Point mutations in a minibinder against an MmcQ/YjbR family protein

The binder covered a surface made mostly of loops and partly of strands, where a cluster of aromatic and aliphatic side chains lay among polar and positively charged ones. The target was an MmcQ/YjbR family DNA-binding protein from Lactobacillaceae.

Target sequence: MEMTKAELIELCSQGKRVSVDQPFNNPAHRNKIIFDALRHAASRKIFGLVYEKAGSLYVDLKSDLTGIDELVEAFPYILPGQHFTKQNWITLDINQMPSEAELSKLADASYQLTGSL

Starting binder, 65 residues in three helices: DEELENIVEDAEAALESNMEDLLEFRLNQVETALRENPGMDGDIRRKLEALKREFRARLREIRAQ

This is the structural model for those sequences.
């Protein structure tokens, strides 16, 4: 699926109360990867991390731990989370992902998982 | 290498934080650097190993609260 970083952020933010910032970029350094953190506007909890790497577009989302191994095994565009040490994250390769509806569903699930705290 | 030194600096700055998400992000960077660069400069390796221990201890404190 082809989309811009801005389109991915908008899709993941639809129907939610979101703020976006770049908390992991250090302006003193030349960053190779720029990360956009998708946060709940009120609590500031991160539910998504959007970035470009090696010509591909990605989003990291929180997922239910009990199903992650099955998702990663079943879908080539779903990887174990690449940027947070907790095991309840997945990484989506957007360029390989076939469905906006599935992407929206996974983004909604991450938002709900992080919002119940 | 400049990239590894940047990882050390960013991790050192992040240790002052109570934000669990920031600490988890930086610890992941430190662990990945150690795993993917077995031939790195010895001084950089020592700093990264120390940071790894400090991040793990700090996250244990935060999670215990």
């Amino acid at each position: 699926m082809e989309m811009t970083k801005a389109e991915l952020i908008e899709l993941c933010s639809q129907g939610k109360r979101v703020s976006v910032d770049q908390p992991f970029n250090n302006p003193a350094h030349r960053n190779k990867i720029i990360f956009d953190a998708l946060r709940h506007a009120a609590s500031r909890k991160i539910f998504g991390l959007v970035y470009e790497k090696a010509g591909s577009l990605y989003v990291d989302l929180k997922s239910d731990l009990t199903g992650i191994d099955e998702l990663v095994e079943a879908f080539p565009y779903i990887l174990p989370g690449q940027h947070f040490t907790k095991q309840n994250w997945i990484t989506l390769d957007i360029n390989q992902m076939p469905s906006e509806a599935e992407l929206s569903k996974l983004a909604d699930a991450s938002y709900q998982l992080t919002g119940s705290l | 290498d400049e990239e590894l030194e940047n990882i050390v600096e960013d991790a050192e700055a992040a240790l002052e934080s109570n934000m669990e998400d920031l600490l988890e992000f930086r610890l992941n960077q430190v662990e990945t650097a150690l795993r993917e660069n077995p031939g790195m400069d010895g001084d950089i390796r020592r700093k990264l190993e120390a940071l790894k221990r400090e991040f793990r201890a700090r996250l244990r404190e935060i999670r215990a609260q």

All structures and effects on binding reported here came from computation, and none from experiment.

At the start, binder helix 2 set Phe25 against target Phe24, Phe35, Leu49, His83 and Phe84, while its Arg26 and Asn28 hydrogen-bonded to the target backbone. Helix 1 met target Asn26, His29 and Lys32. Each round mutated the running best, initially this design.

Round 1. The predicted outcome of Arg56Lys was no real change in binding. Neither side chain made steady contact with the target from this helix 3 position, and the swap preserved the charge. The starting design remained the running best.

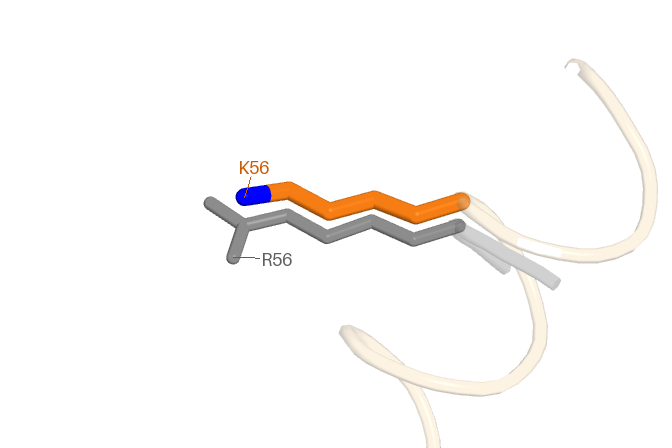
Arg56Lys, with no target residue near enough to draw; close-ups show the old side chain in gray, the new one in orange and target residues in blue. Only one of the repeated predictions is pictured each time, with dashes for its possible hydrogen bonds; the text counts only contacts that most of the models share.

Round 2. The model said Asn6Ile/Asn28Thr weakened the interface. On helix 1, Ile6 rested against target His29 as asparagine had. Thr28 still touched target His83 but lost Phe84 and the hydrogen bond to the Gln82 backbone, perhaps for lack of reach. Binder Phe25 also lost target Phe84, and binder Glu20 and Glu24 lost target Lys86. Neither mutation was isolated, and both were dropped.

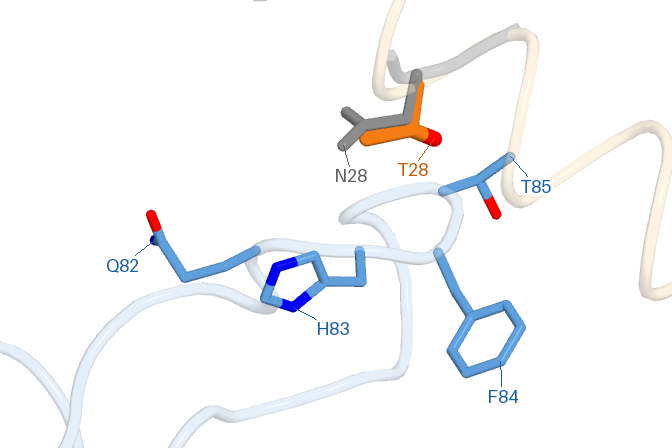
Asn28Thr beside target Gln82, His83, Phe84 and Thr85.

Round 3. Basically, Asn6His/Glu24Tyr pushed predicted binding downward. His6 stayed against target His29, while Tyr24 on helix 2 kept target Lys86 and added Thr85. A like-charge approach between binder Arg63 and target Lys86 also disappeared. These contacts did not explain the loss, and the pair was discarded.

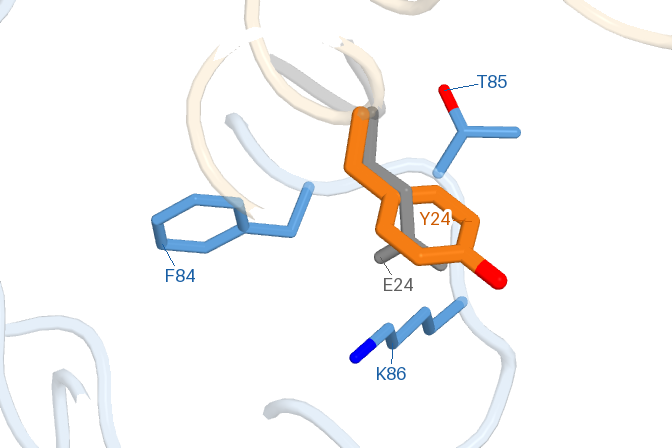
Glu24Tyr beside target Phe84, Thr85 and Lys86.

Round 4. The computed outcome of Phe25Leu/Asn28Ile was a large loss of binding, and the binder could no longer be placed reliably. Leucine probably filled the target's aromatic cluster less well than the ring had, and isoleucine had no side-chain group to hydrogen-bond with target Gln82. Either could have been responsible, and neither was kept.

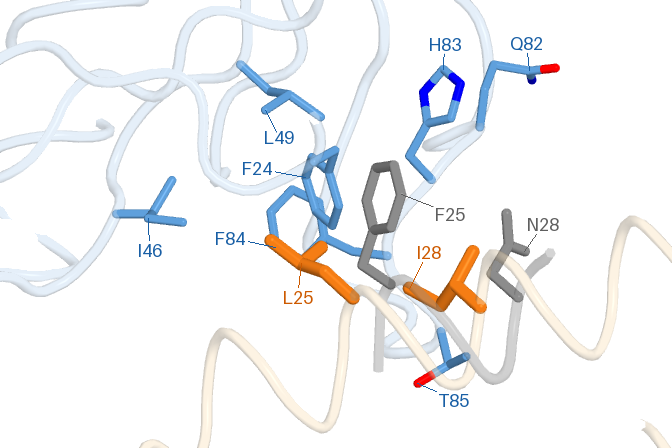
Phe25Leu/Asn28Ile with target residues including Phe24, Leu49, Gln82, His83 and Phe84.

Round 5. According to the model, Phe25His weakened the interface severely, leaving no dependable binding geometry. This single mutation showed how much rested on binder position 25. A smaller, more polar ring apparently suited target Phe24, Phe35 and Leu49 poorly, so phenylalanine stayed.

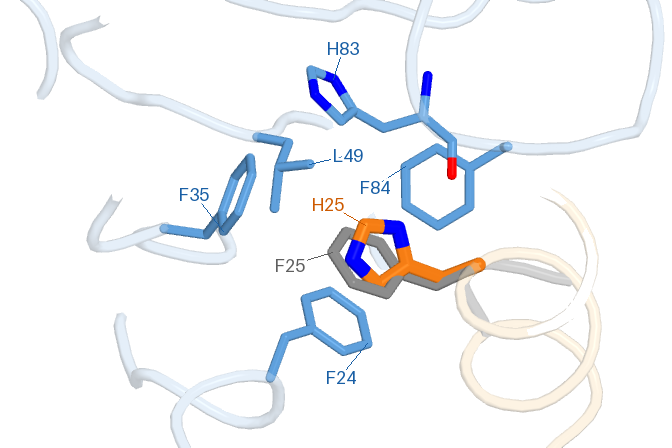
Phe25His, laid onto the earlier design's pose, among target Phe24, Phe35, Leu49, His83 and Phe84.

Round 6. Asp21Glu pushed predicted binding upward. On helix 2, aspartate had only leaned on target Ile46. Glutamate kept that contact, hydrogen-bonded to the same residue's backbone and formed a salt bridge with target Lys45. The extra methylene seemingly brought the carboxylate within reach of these partners, and the variant became the running best.

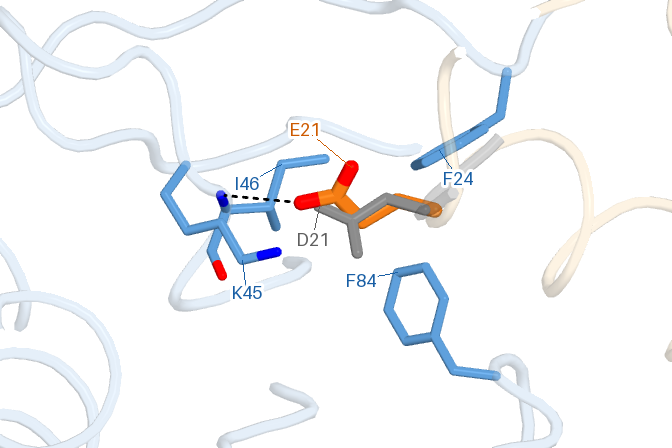
Asp21Glu beside target Phe24, Lys45, Ile46 and Phe84.

Round 7. The modelled outcome of Glu24Gln/Arg26Trp was a steep loss of binding, with the binder's placement uncertain. Binder Arg26 had lain against target Phe24 and hydrogen-bonded to its backbone, an arrangement that a rigid indole might not reproduce. Gln24 also removed a negative charge beside target Lys86. The effects were not separated, and the pair was dropped.

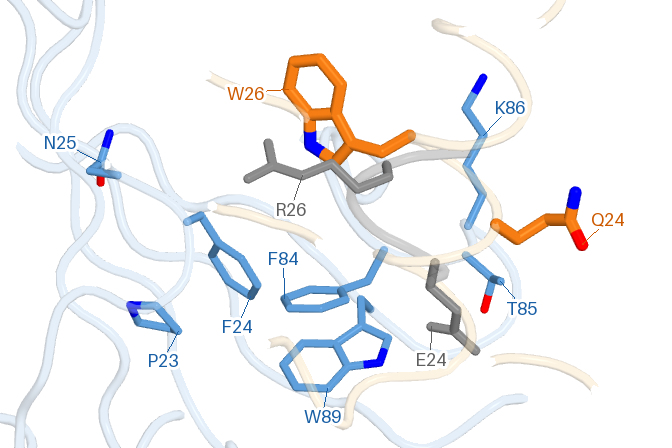
Glu24Gln/Arg26Trp with target residues including Pro23, Phe24, Thr85 and Lys86.

Round 8. The model said Glu31Arg/Arg63Leu greatly weakened the interface. Glu31 on helix 2 had only grazed target Thr85, and Arg63 on helix 3 had sat near the like charge of target Lys86. Neither replacement made steady contact. The binder shifted, its Glu20 and Glu24 leaving target Lys86 and its Leu27 leaving target Thr85. Any relief of repulsion was apparently outweighed, and the running best stood.

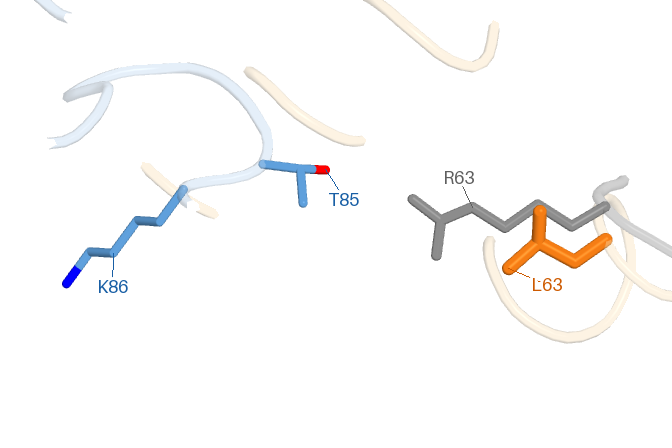
Arg63Leu near target Thr85 and Lys86.

Round 9. Leu22Ile moved predicted binding essentially nowhere. Both isomers lay against target Phe24 from helix 2. Nearby, binder Glu21 gained contact with target Phe84 but lost its hydrogen bond to target Ile46, possibly an even trade. The mutation was not carried forward.

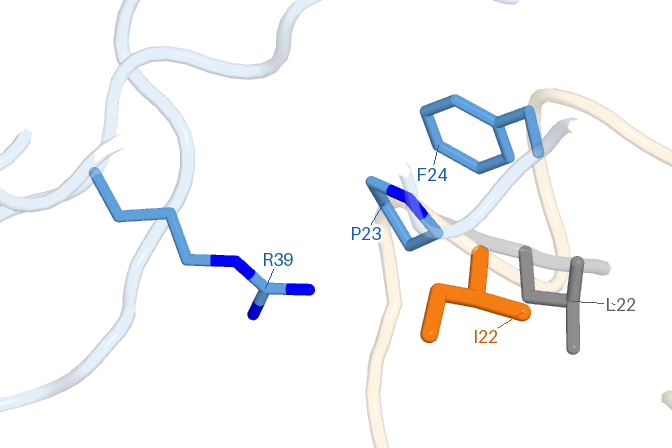
Leu22Ile beside target Pro23, Phe24 and Arg39.

Round 10. The predicted outcome of Met19Glu was a gain in binding. In the loop before helix 2, methionine had merely brushed target Pro23 and Arg39, whereas glutamate formed a salt bridge with that arginine. Binder Glu21 settled against target Lys45 and Phe84 but gave up its backbone hydrogen bond, and binder Glu20 and Glu24 lost target Lys86. The new contacts seemed to outweigh those losses, and Glu19 joined Glu21 in the running best.

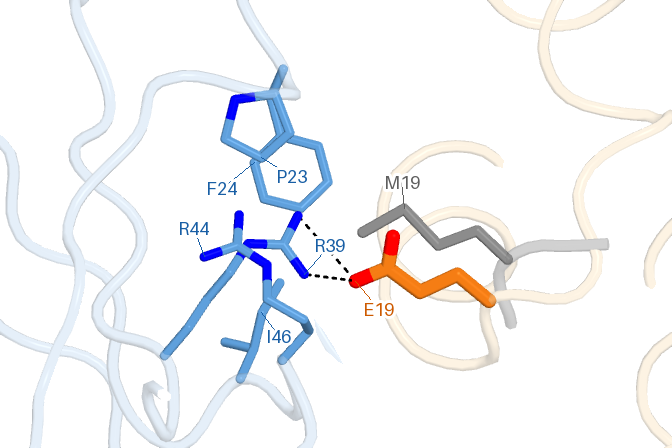
Met19Glu with target Pro23, Phe24, Arg39, Arg44 and Ile46.

Round 11. In the model, Glu3Trp left the interface about as strong as before. Glutamate on helix 1 had formed a salt bridge with target Lys32, and tryptophan found no steady partner. That bridge therefore appeared to contribute little. Glu3 was retained.

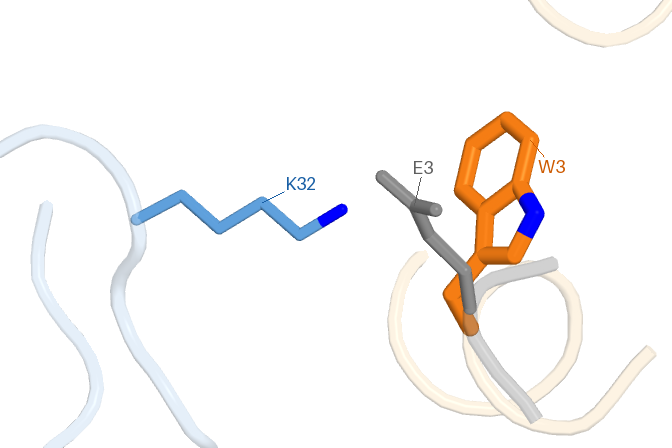
Glu3Trp near target Lys32.

Round 12. Leu22Met/Glu54Gln pushed computed binding upward. Met22 kept leucine's contact with target Phe24 and also reached target Pro23, while position 54 on helix 3 had no steady contact before or after. The longer, flexible methionine was a plausible cause, although a contribution from the removed charge could not be excluded. Both mutations entered the running best.

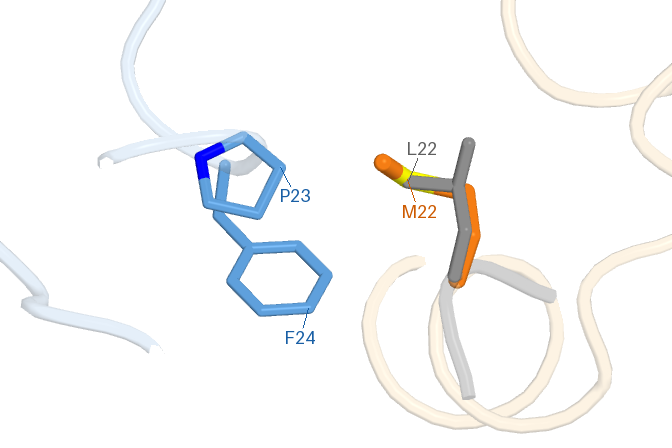
Leu22Met beside target Pro23 and Phe24.

Round 13. The predicted outcome of Asp10Phe/Asn28His was a large loss of binding, and no trustworthy complex emerged. Asp10 on helix 1 had hydrogen-bonded to target Asn26 and His29, which a phenyl ring could not do. The bulkier His28 may also have disturbed the bond to the target Gln82 backbone. Their shares were unresolved, and both were discarded.

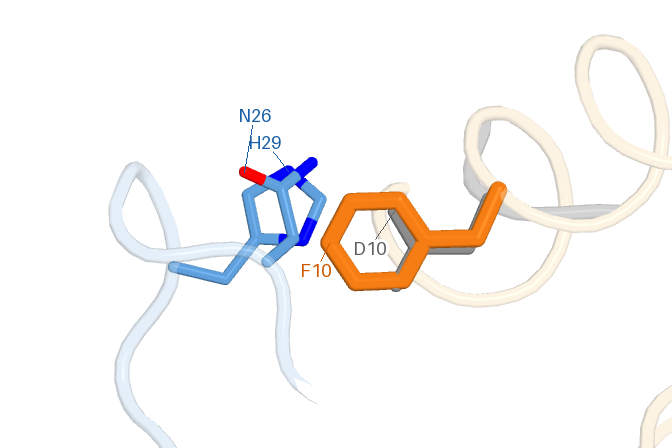
Asp10Phe, laid onto the earlier design's pose, beside target Asn26 and His29.

Round 14. The model said Glu19Asn/Phe25Asn sharply weakened the interface, and it gave the binder no reliable position. The pair removed both the charge facing target Arg39 and the ring seated in the target's aromatic cluster. The result agreed with round 5, though either mutation could have contributed. Neither was kept.

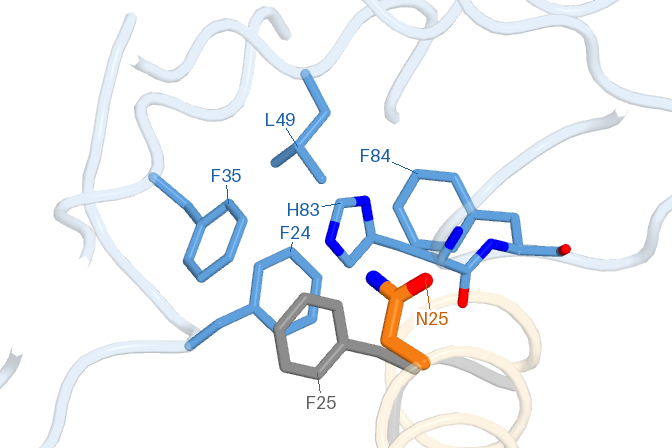
Phe25Asn, laid onto the earlier design's pose, among target Phe24, Phe35, Leu49, His83 and Phe84.

Round 15. Basically, Glu19Asp pushed predicted binding far downward. Aspartate kept the charge but lost the salt bridge to target Arg39, presumably because it was too short. Binder Glu21 picked up that arginine and regained the target Ile46 backbone, but it and binder Glu24 both lost target Phe84. The rearrangement apparently did not compensate, and Glu19 stayed.

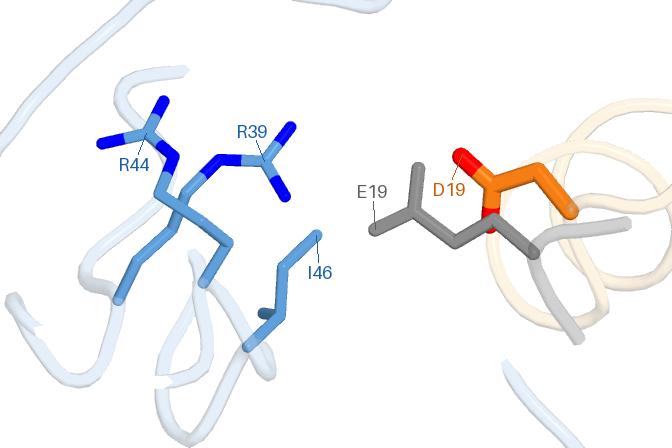
Glu19Asp near target Arg39, Arg44 and Ile46.

Round 16. The computed outcome of Glu21Gln/Arg63Lys was a loss of binding. Gln21 touched target Ile46 and hydrogen-bonded to its backbone, but lost target Phe84 and the Lys45 salt bridge. Lys63 lacked arginine's faint contact with target Thr85. Binder Glu24 also left target Phe84, and binder Asn28 lost its backbone hydrogen bond. The missing charge at position 21 was a likely cause, though not isolated, and the pair was dropped.

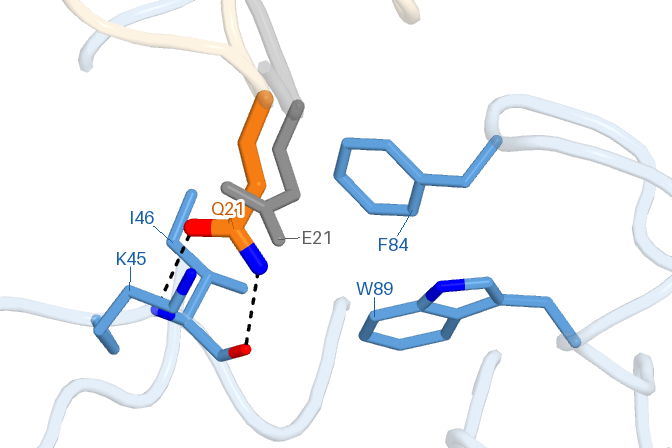
Glu21Gln beside target Lys45, Ile46, Phe84 and Trp89.

Round 17. The model said Glu19Tyr weakened the interface greatly. Tyrosine gave up the salt bridge with target Arg39 and made no steady contact in return. Together with the methionine and aspartate results, this suggested that the position needed both negative charge and reach. The running best was unchanged.

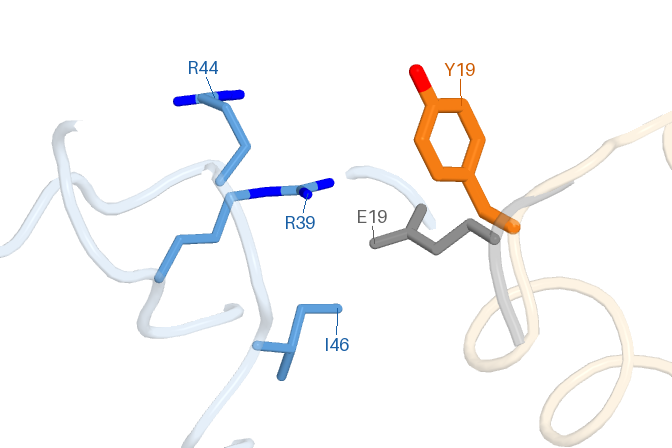
Glu19Tyr near target Arg39, Arg44 and Ile46.

The best design overall came from round 12, carried Met19Glu/Asp21Glu/Leu22Met/Glu54Gln, and was predicted to bind far better than the start, with a confidently modelled interface.

Final sequence: DEELENIVEDAEAALESNEEEMLEFRLNQVETALRENPGMDGDIRRKLEALKRQFRARLREIRAQ

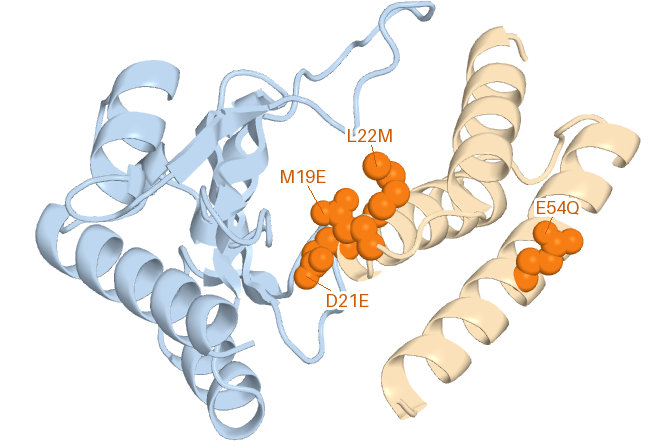
The whole final complex, with the target pale blue, the binder pale orange and the side chains that differ from the start as orange spheres.

For this target, the predictions favored phenylalanine at binder position 25, seated among target Phe24, Phe35, Leu49, His83 and Phe84. They also favored glutamates at binder positions 19 and 21, long enough to pair with target Arg39 and Lys45. Position 22 suited a hydrophobic side chain against target Phe24, with methionine in the best design. On the weaker evidence of paired mutations, they favored keeping binder Asp10, Arg26 and Asn28 for their hydrogen bonds, whereas the salt bridge from binder Glu3 seemed dispensable. The changes to avoid were smaller or more polar residues at position 25, shorter or uncharged ones at 19 and probably 21, and bulky or branched replacements for those hydrogen-bonding side chains.